An antibody Fv against a ParB/Sulfiredoxin domain

An arginine on a target loop stands out at this site, met by an aspartate and by backbone hydrogen bonds from the antibody's light chain. It belongs to a ParB/Sulfiredoxin domain-containing protein from Erysipelotrichales. All structures and outcomes here are computed, not measured.

Target: MRIIKVDISQINYQYRDYDQNLYDSVMRIGFSFPIQLIIKDNKYLCLDGHKRLSVLQDILEKNPQYKRGSQVYVLIKNNDNIRSNDCWRGRNSH

Starting Fv: VH: DVQLQESGPGLVKPSQSLSLTCSVTGYFNKSFYNWNWIRQFPGNKLEWMGYIKVNDVSLYNPSLKNRVSITRDTSKNQFFLKLNSVTAEDTARYYCTRQGRGFDYWGQGTLVTVSA VL: DIVMTQSQKFMSTSVGDRVSITCKASQNLGNDIAWYQQKPGQSPKLLIYSASKRHTGVPDRFTGSGSGTDFTLTINNMKSEDLADYFCQQNEDFYFTFGAGTKLELK

Predicted complex (target, then binder):
């Protein structure tokens, strides 16, 4: 599993409707977990995190000077065919 | 306020490439919008062809990816469609669009006829 | 590809009627559907996104409903200016697809 920082503009995602609680949470504390991506034909495709990216898009459209910026942590899932998908639950918060 | 206008040749011969320009007035240089090409065939069927972001990130309809490329020139507020190896089945009205929460701004479209 | 089916190609209606246009998806979309209006000689115009959210400037007589695979665009109190083609479009997948359209006509 590999975590890197990627600008939201480099990520292919689908805009998803979201509730105000998610908007408020992202505005206040950012993303709690990395966005999950695959790499296909040299492009980043979002697997998990469409709503959080949609929130960030709307925040940045209203306020380009948003202090957390436009870069997000991502987890790249390409070629990850082993049991690595549950390693995040123990790493966070500590 | 955003306006889009398609331009390019209305007649293309089979086996050649179709090239179109979309000129954008208003706010083009926001990195979050997808700038798309969508075509409408005789009989009204709509087909999404692909998009580009101003930072050169693109995605194409898989049925067309071998023939389609989309590029942009941010200094001129333009993006471009190239479709290679055209046939009569590529005869359509070609629209450029911006995608926000949906395809919220459309050009008027330009008719391209593929004929010998 | 996700197939979007608008089973009625034509619908006859009258001014003042309540009109419902349906769209069926080949797989679950949640609410990731949009609706477009296209008047003769014009480009498509966004009406509804996220199944039920009206785009800015769209009159409130247009409502969207449904989730999953079955979606409806409803026009309450139909007006002559609403005579148009209507298309549904899914954005659940990265590769967008449209329904074939429904044309509203006067009786």
């Amino acid at each position: 599993m590999r975590i890197i920082k990627v600008d939201i503009s480099q990520i292919n995602y689908q805009y998803r409707d979201y509730d105000q609680n998610l908007y408020d949470s992202v505005m206040r504390i950012g993303f709690s977990f990395p966005i999950q991506l695959i790499i296909k034909d040299n492009k980043y495709l979002c697997l998990d995190g469409h709503k959080r990216l949609s929130v960030l898009q709307d925040i940045l459209e209203k306020n380009p000077q948003y202090k957390r910026g436009s870069q997000v942590y991502v987890l790249i899932k390409n070629n990850d065919n082993i049991r690595s998908n549950d390693c995040w639950r123990g790493r966070n918060s500590h | 306020d955003v306006q889009l206008q398609e331009s390019g040749p209305g007649l293309v011969k089979p086996s050649q490439s179709l090239s179109l320009t979309c000129s954008v007035t208003g706010y083009f240089n926001k990195s979050f919008y997808n700038w798309n090409w969508i075509r409408q065939f005789p009989g009204n069927k709509l087909e999404w062809m692909g998009y580009i972001k101003v930072n050169d990130v693109s995605l194409y309809n898989p049925s067309l990816k071998n023939r389609v490329s989309i590029t942009r020139d941010t200094s001129k507020n333009q993006f471009f469609l190239k479709l290679n190896s055209v046939t009569a089945e590529d005869t359509a009205r070609y629209y450029c669009t911006r995608q926000g929460r949906g395809f919220d701004y459309w050009g008027q479209g330009t008719l391209v006829t593929v004929s010998a | 590809d996700i197939v979007m089916t608008q089973s009625q190609k034509f619908m006859s209606t009258s001014v003042g009627d309540r009109v419902s246009i349906t769209c069926k998806a080949s797989q679950n979309l949640g609410n990731d559907i949009a609706w477009y209006q296209q008047k003769p000689g014009q480009s498509p115009k966004l009406l509804i996104y996220s199944a039920s959210k009206r785009h800015t400037g769209v009159p409130d007589r247009f409502t969207g409903s449904g989730s999953g695979t079955d979606f409806t665009l409803t026009i309450n109190n139909m007006k002559s200016e609403d005579l148009a083609d209507y298309f549904c479009q899914q954005n659940e997948d990265f590769y967008f697809t449209f329904g074939a359209g429904t044309k509203l006509e006067l009786k």

Numbering is sequential along each chain. The arginine is target R16, and the site also takes in neighbouring helices and strands. Each mutant is made from, and compared with, the incumbent, the best design so far.

Problem. Heavy-chain V57, in CDR-H2, packs against target Q10. Might V57N be expected to bind more poorly?

Solution. No; it is predicted to bind better, and becomes the incumbent. The asparagine hydrogen-bonds to target N12 and the backbone of S9. An amide probably suits this polar patch because it offers bonds that valine cannot.

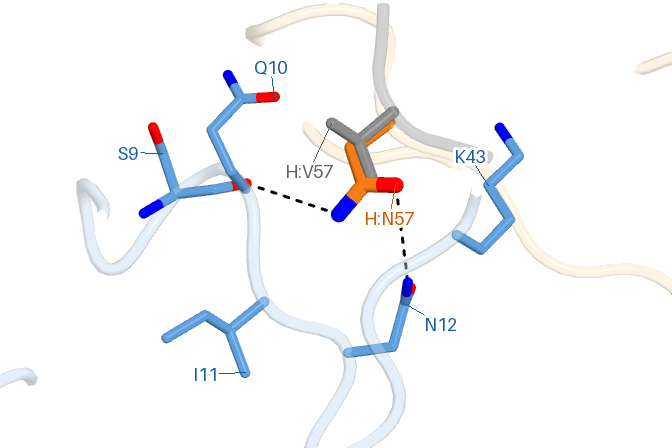
Heavy-chain V57N near target S9, Q10 and N12, with the old side chain gray, the new orange and target residues blue. Here and below, any dashes link polar atoms that lie close in one sampled model; the text goes by what most predictions agree on, which may be fewer bonds.

Problem. Heavy-chain Y33, in CDR-H1, grazes target Q57 and E61, while heavy-chain N57 bonds to S9 and N12. Does Y33T/N57F improve predicted binding?

Solution. No, it makes it far worse, and no reliable pose emerges. Phenylalanine cannot make the amide's hydrogen bonds, a plausible cost, though the threonine may also contribute.

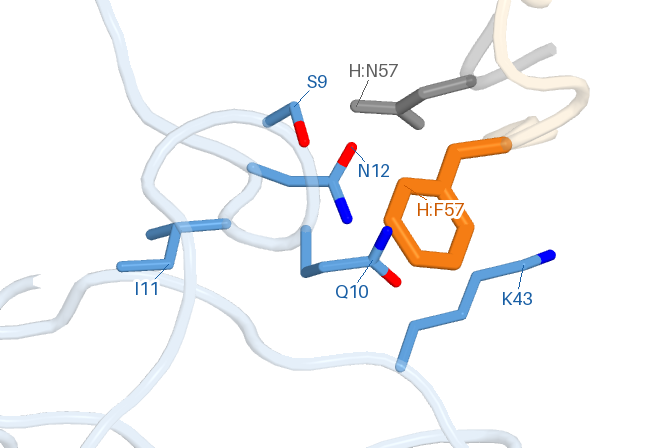
Heavy-chain N57F near target S9, Q10 and N12.

Problem. In CDR-H2, heavy-chain K53 brushes target S9, I11 and Y13, and heavy-chain N55 hydrogen-bonds to S9. What would you expect K53W/N55Y to do to binding?

Solution. Probably weaken it greatly. The Fv cannot be placed with confidence. Two large rings may crowd this loop, but neither can be blamed individually.

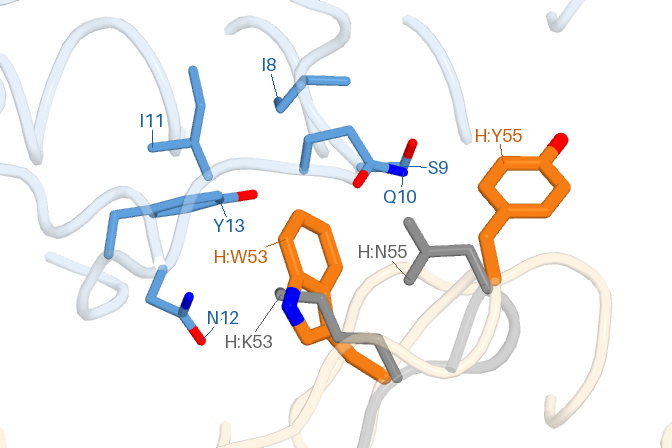
Heavy-chain K53W/N55Y beside target I8 through Y13.

Problem. Heavy-chain Y51, in CDR-H2, hydrogen-bonds to target N12, and light-chain F94, in CDR-L3, rests on N12 and L45. True or false: Y51W/F94I weakens predicted binding.

Solution. True, and by a wide margin, leaving no trustworthy pose. Both side chains around target N12 change shape and a hydroxyl disappears, so either substitution could be responsible.

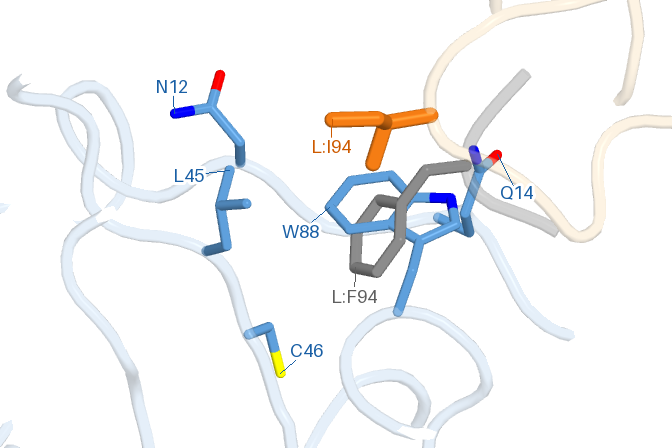
Light-chain F94I near target N12, Q14 and L45.

Problem. Heavy-chain S58, in CDR-H2, hydrogen-bonds to target K43 through both backbone and side chain. Might S58R be expected to bind more poorly?

Solution. Yes, poorer binding is expected. Only the backbone bond survives. The likely trouble is that a small hydroxyl gives way to a long, positive side chain beside a lysine.

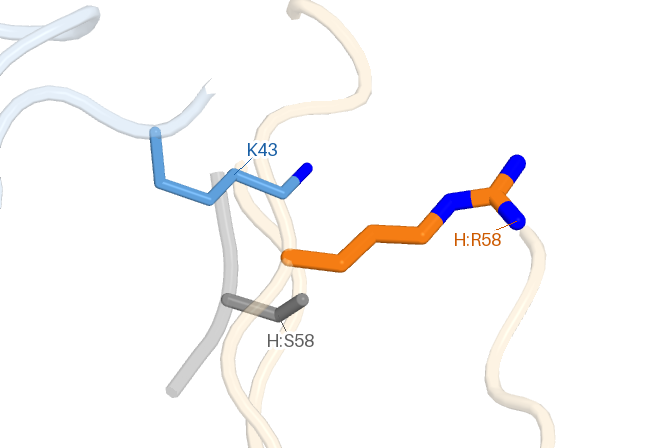
Heavy-chain S58R beside target K43.

Problem. Heavy-chain Y51 and S58 hydrogen-bond to target N12 and K43, respectively. Does Y51L/S58R make the modelled Fv hold on better?

Solution. No, predicted binding is worse. The leucine finds no stable contact, the arginine keeps just the backbone bond, and heavy-chain N57 loses its bond to N12. Since S58R already loses alone, the leucine's share is unclear.

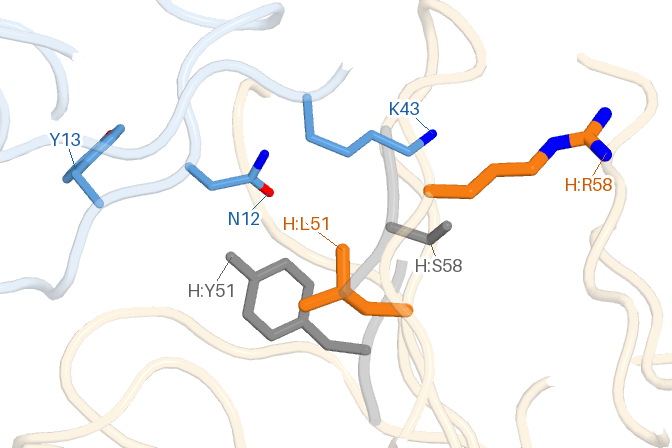
Heavy-chain Y51L/S58R near target N12, Y13 and K43.

Problem. Heavy-chain F32, in CDR-H1, lies against target Q57 and L60 on a helix. Light-chain N91, in CDR-L3, bonds through its backbone to target R16. What should F32G/N91R do to predicted binding?

Solution. Probably weaken it. Glycine only skims target Y13 and Q57, while the arginine trades the R16 bond for packing on Y15 and a bond to its backbone. Uncovering the helix is a plausible cost, though not separable from that trade.

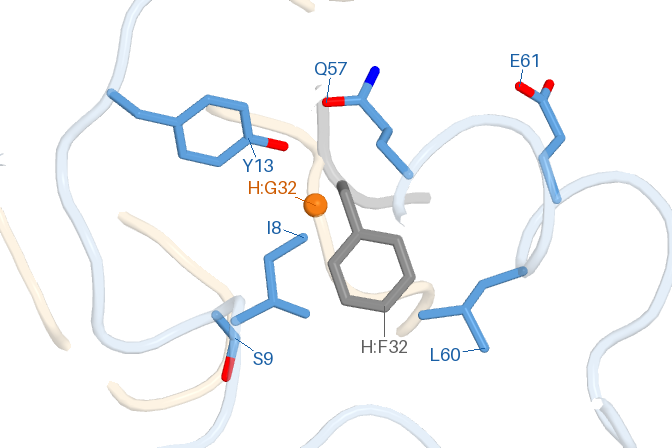
Heavy-chain F32G near target I8, Q57 and L60.

Problem. Heavy-chain K53 lightly touches target S9, I11 and Y13, and heavy-chain N55 hydrogen-bonds to S9. True or false: K53T/N55D weakens predicted binding.

Solution. False; it barely shifts, and the incumbent stays. The threonine has no lasting contact, and the aspartate packs on S9 without the hydrogen bonds. These positions seem to accept small replacements more readily than the pair of rings.

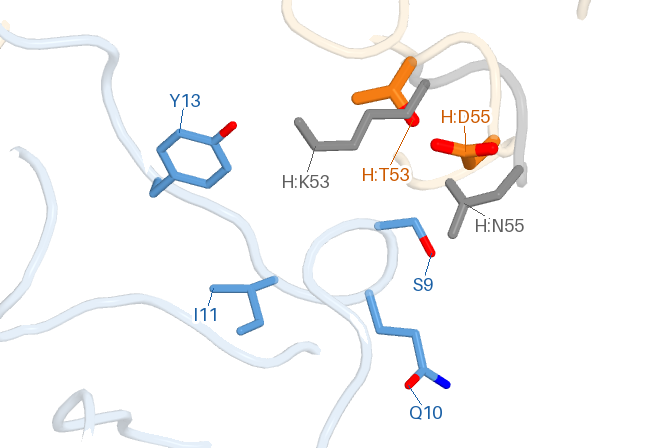
Heavy-chain K53T/N55D near target S9, I11 and Y13.

Problem. Light-chain F94 packs against target N12 and L45. Might F94L be expected to bind more poorly?

Solution. No; predicted binding is similar, and the substitution is not kept. Leucine covers both residues and also touches target Y13 and Q14. A hydrophobic side chain of suitable shape apparently suffices, ring or not.

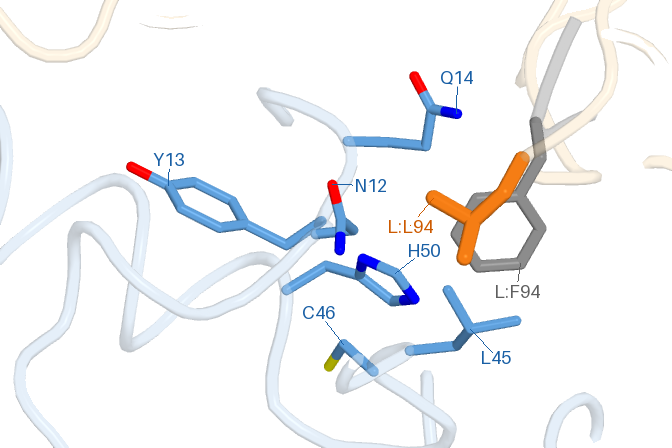
Light-chain F94L among target N12, Y13, Q14 and L45.

Problem. Heavy-chain Y51 hydrogen-bonds to target N12, and heavy-chain N55 to S9. Does Y51F/N55Y improve predicted binding?

Solution. No, it makes it worse. Phenylalanine scarcely reaches N12, and the new tyrosine lies against target Q10. Because K53T/N55D gives up the S9 bonds at no evident cost, suspicion falls on the missing hydroxyl at heavy-chain 51 or the bulk at 55.

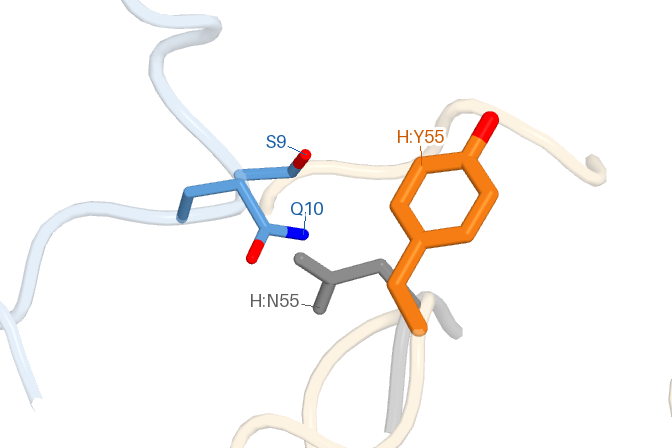
Heavy-chain N55Y near target S9 and Q10, with the old binder laid onto the new pose.

Problem. Heavy-chain Y33 grazes target Q57 and E61. Light-chain D32, in CDR-L1, packs on target R16 and forms a salt bridge with it. What would you expect Y33F/D32Q to do to binding?

Solution. Probably strengthen it, and this mutant becomes the incumbent. Phenylalanine packs against target Y15 and E61, while glutamine stays against R16 without the salt bridge. In CDR-H2, heavy-chain K53 gains a bond to the target I11 backbone, and V54 takes over from N55 against S9. Closer ring packing may help, but neither substitution is tested alone.

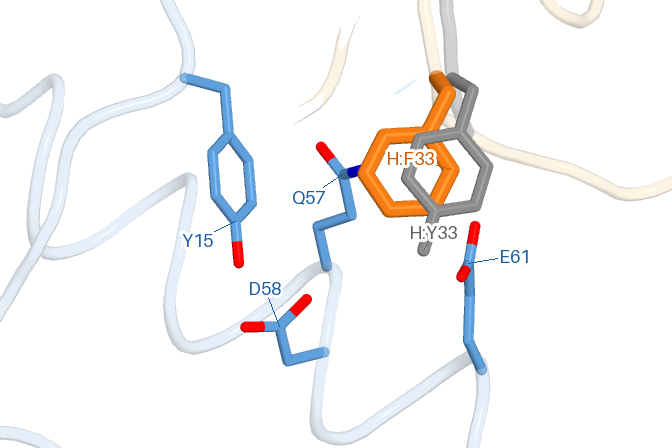
Heavy-chain Y33F near target Y15 and E61, with the old binder laid onto the new pose.

Problem. Heavy-chain V54 rests on target S9, and heavy-chain G100, in CDR-H3, hardly reaches target Y15. True or false: V54K/G100K weakens predicted binding.

Solution. False, it is predicted to bind more strongly and becomes the incumbent. Heavy-chain K54 still packs on S9, while K100 lies along Y15 and forms a salt bridge with target D58. Lysine's hydrocarbon stem suits a ring and its tip an acid, which may explain the gain, although K54 could share the credit.

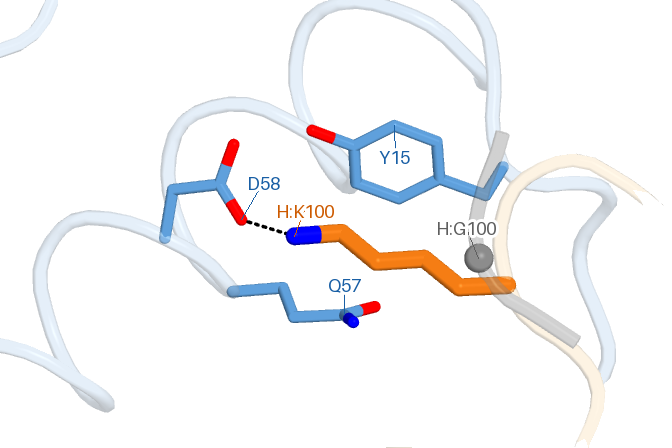
Heavy-chain G100K near target Y15 and D58.

Problem. Heavy-chain S58 now bonds to target K43 only through its backbone, and light-chain E92, in CDR-L3, forms a salt bridge with target R16. Might S58T/E92Y be expected to bind more poorly?

Solution. No; predicted binding is similar, so the incumbent stays. Threonine adds a side-chain bond to K43, while tyrosine gives up the salt bridge and packs on target N85. The changes may offset each other, or both may matter little.

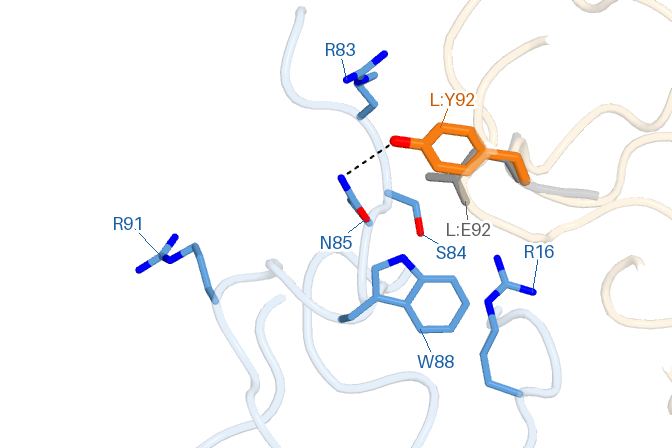
Light-chain E92Y near target R16 and N85.

Problem. Heavy-chain N55 now just brushes target S9 and Q10. Does N55V improve predicted binding?

Solution. No, it stays roughly where it was, and the substitution is not kept. Valine packs on S9, but heavy-chain K53 loses its bond to the target I11 backbone. Position 55 appears to contribute little when its side chain is small.

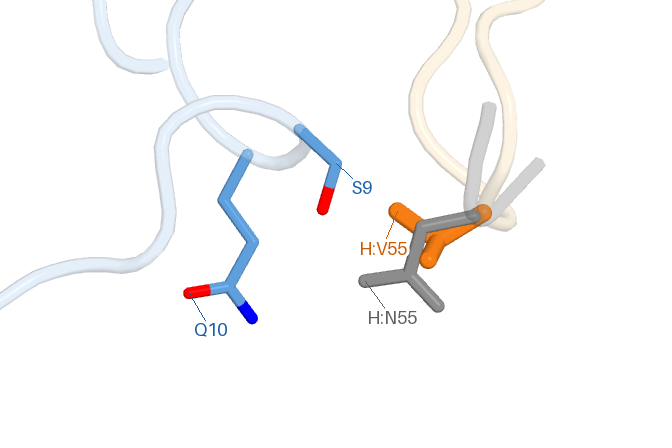
Heavy-chain N55V beside target S9 and Q10.

Problem. Heavy-chain F32 packs on target I8, Q57, L60 and E61, with a backbone bond to E61. Heavy-chain K100 engages target Y15 and D58. What should F32R/K100N do to predicted binding?

Solution. Probably weaken it greatly. The pose shifts, the arginine packs on and hydrogen-bonds to Y15, and the asparagine finds no steady partner. CDR-H2 also loses contacts with target S9 and I11. Removing both the hydrophobic packing and the salt bridge likely unseats the heavy chain, though their shares are unknown.

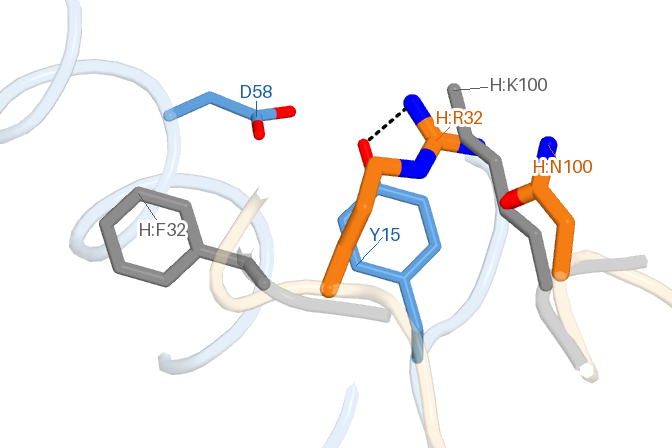
Heavy-chain F32R/K100N near target Y15 and D58, with the old binder laid onto the new pose.

The best design carries heavy-chain Y33F/V54K/N57 changes together with the CDR-H3 lysine: in full, heavy-chain Y33F/V54K/V57N/G100K and light-chain D32Q. It is predicted to bind far better than the start, with a confidently modelled interface.

Final Fv: VH: DVQLQESGPGLVKPSQSLSLTCSVTGYFNKSFFNWNWIRQFPGNKLEWMGYIKKNDNSLYNPSLKNRVSITRDTSKNQFFLKLNSVTAEDTARYYCTRQKRGFDYWGQGTLVTVSA VL: DIVMTQSQKFMSTSVGDRVSITCKASQNLGNQIAWYQQKPGQSPKLLIYSASKRHTGVPDRFTGSGSGTDFTLTINNMKSEDLADYFCQQNEDFYFTFGAGTKLELK

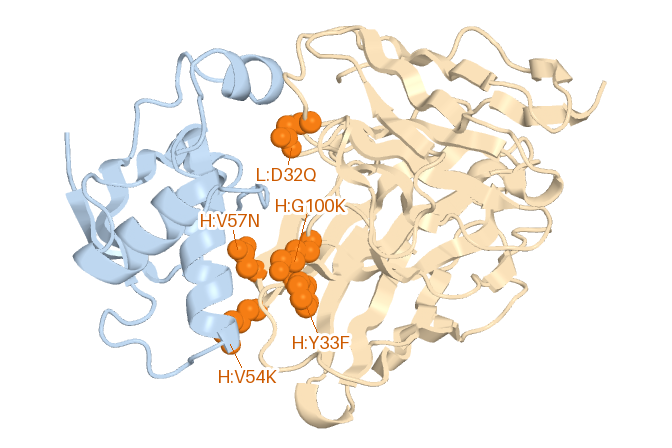
The final complex, target pale blue and binder pale orange, with side chains that differ from the start as orange spheres.

For this target, the predictions favor small polar partners around S9, N12 and K43: an amide at heavy-chain 57, and serine or perhaps threonine at heavy-chain 58. These have the most direct support, from single substitutions at both positions. Paired substitutions suggest keeping heavy-chain Y51 for target N12, heavy-chain F32 against target I8, Q57, L60 and E61, and heavy-chain K100 across target Y15 and D58. Beside it, heavy-chain R101 engages target Y15 and D17 but is never varied.

Light-chain 94 accepts phenylalanine or leucine against target N12 and L45. Target R16 is held by light-chain Q32, N91 and E92, and does not appear to need an acid at light-chain 32. The predictions argue against arginine beside target K43 and, less directly, against large rings at heavy-chain 53, 55 and 57, or against removing heavy-chain F32 or the hydroxyl of Y51.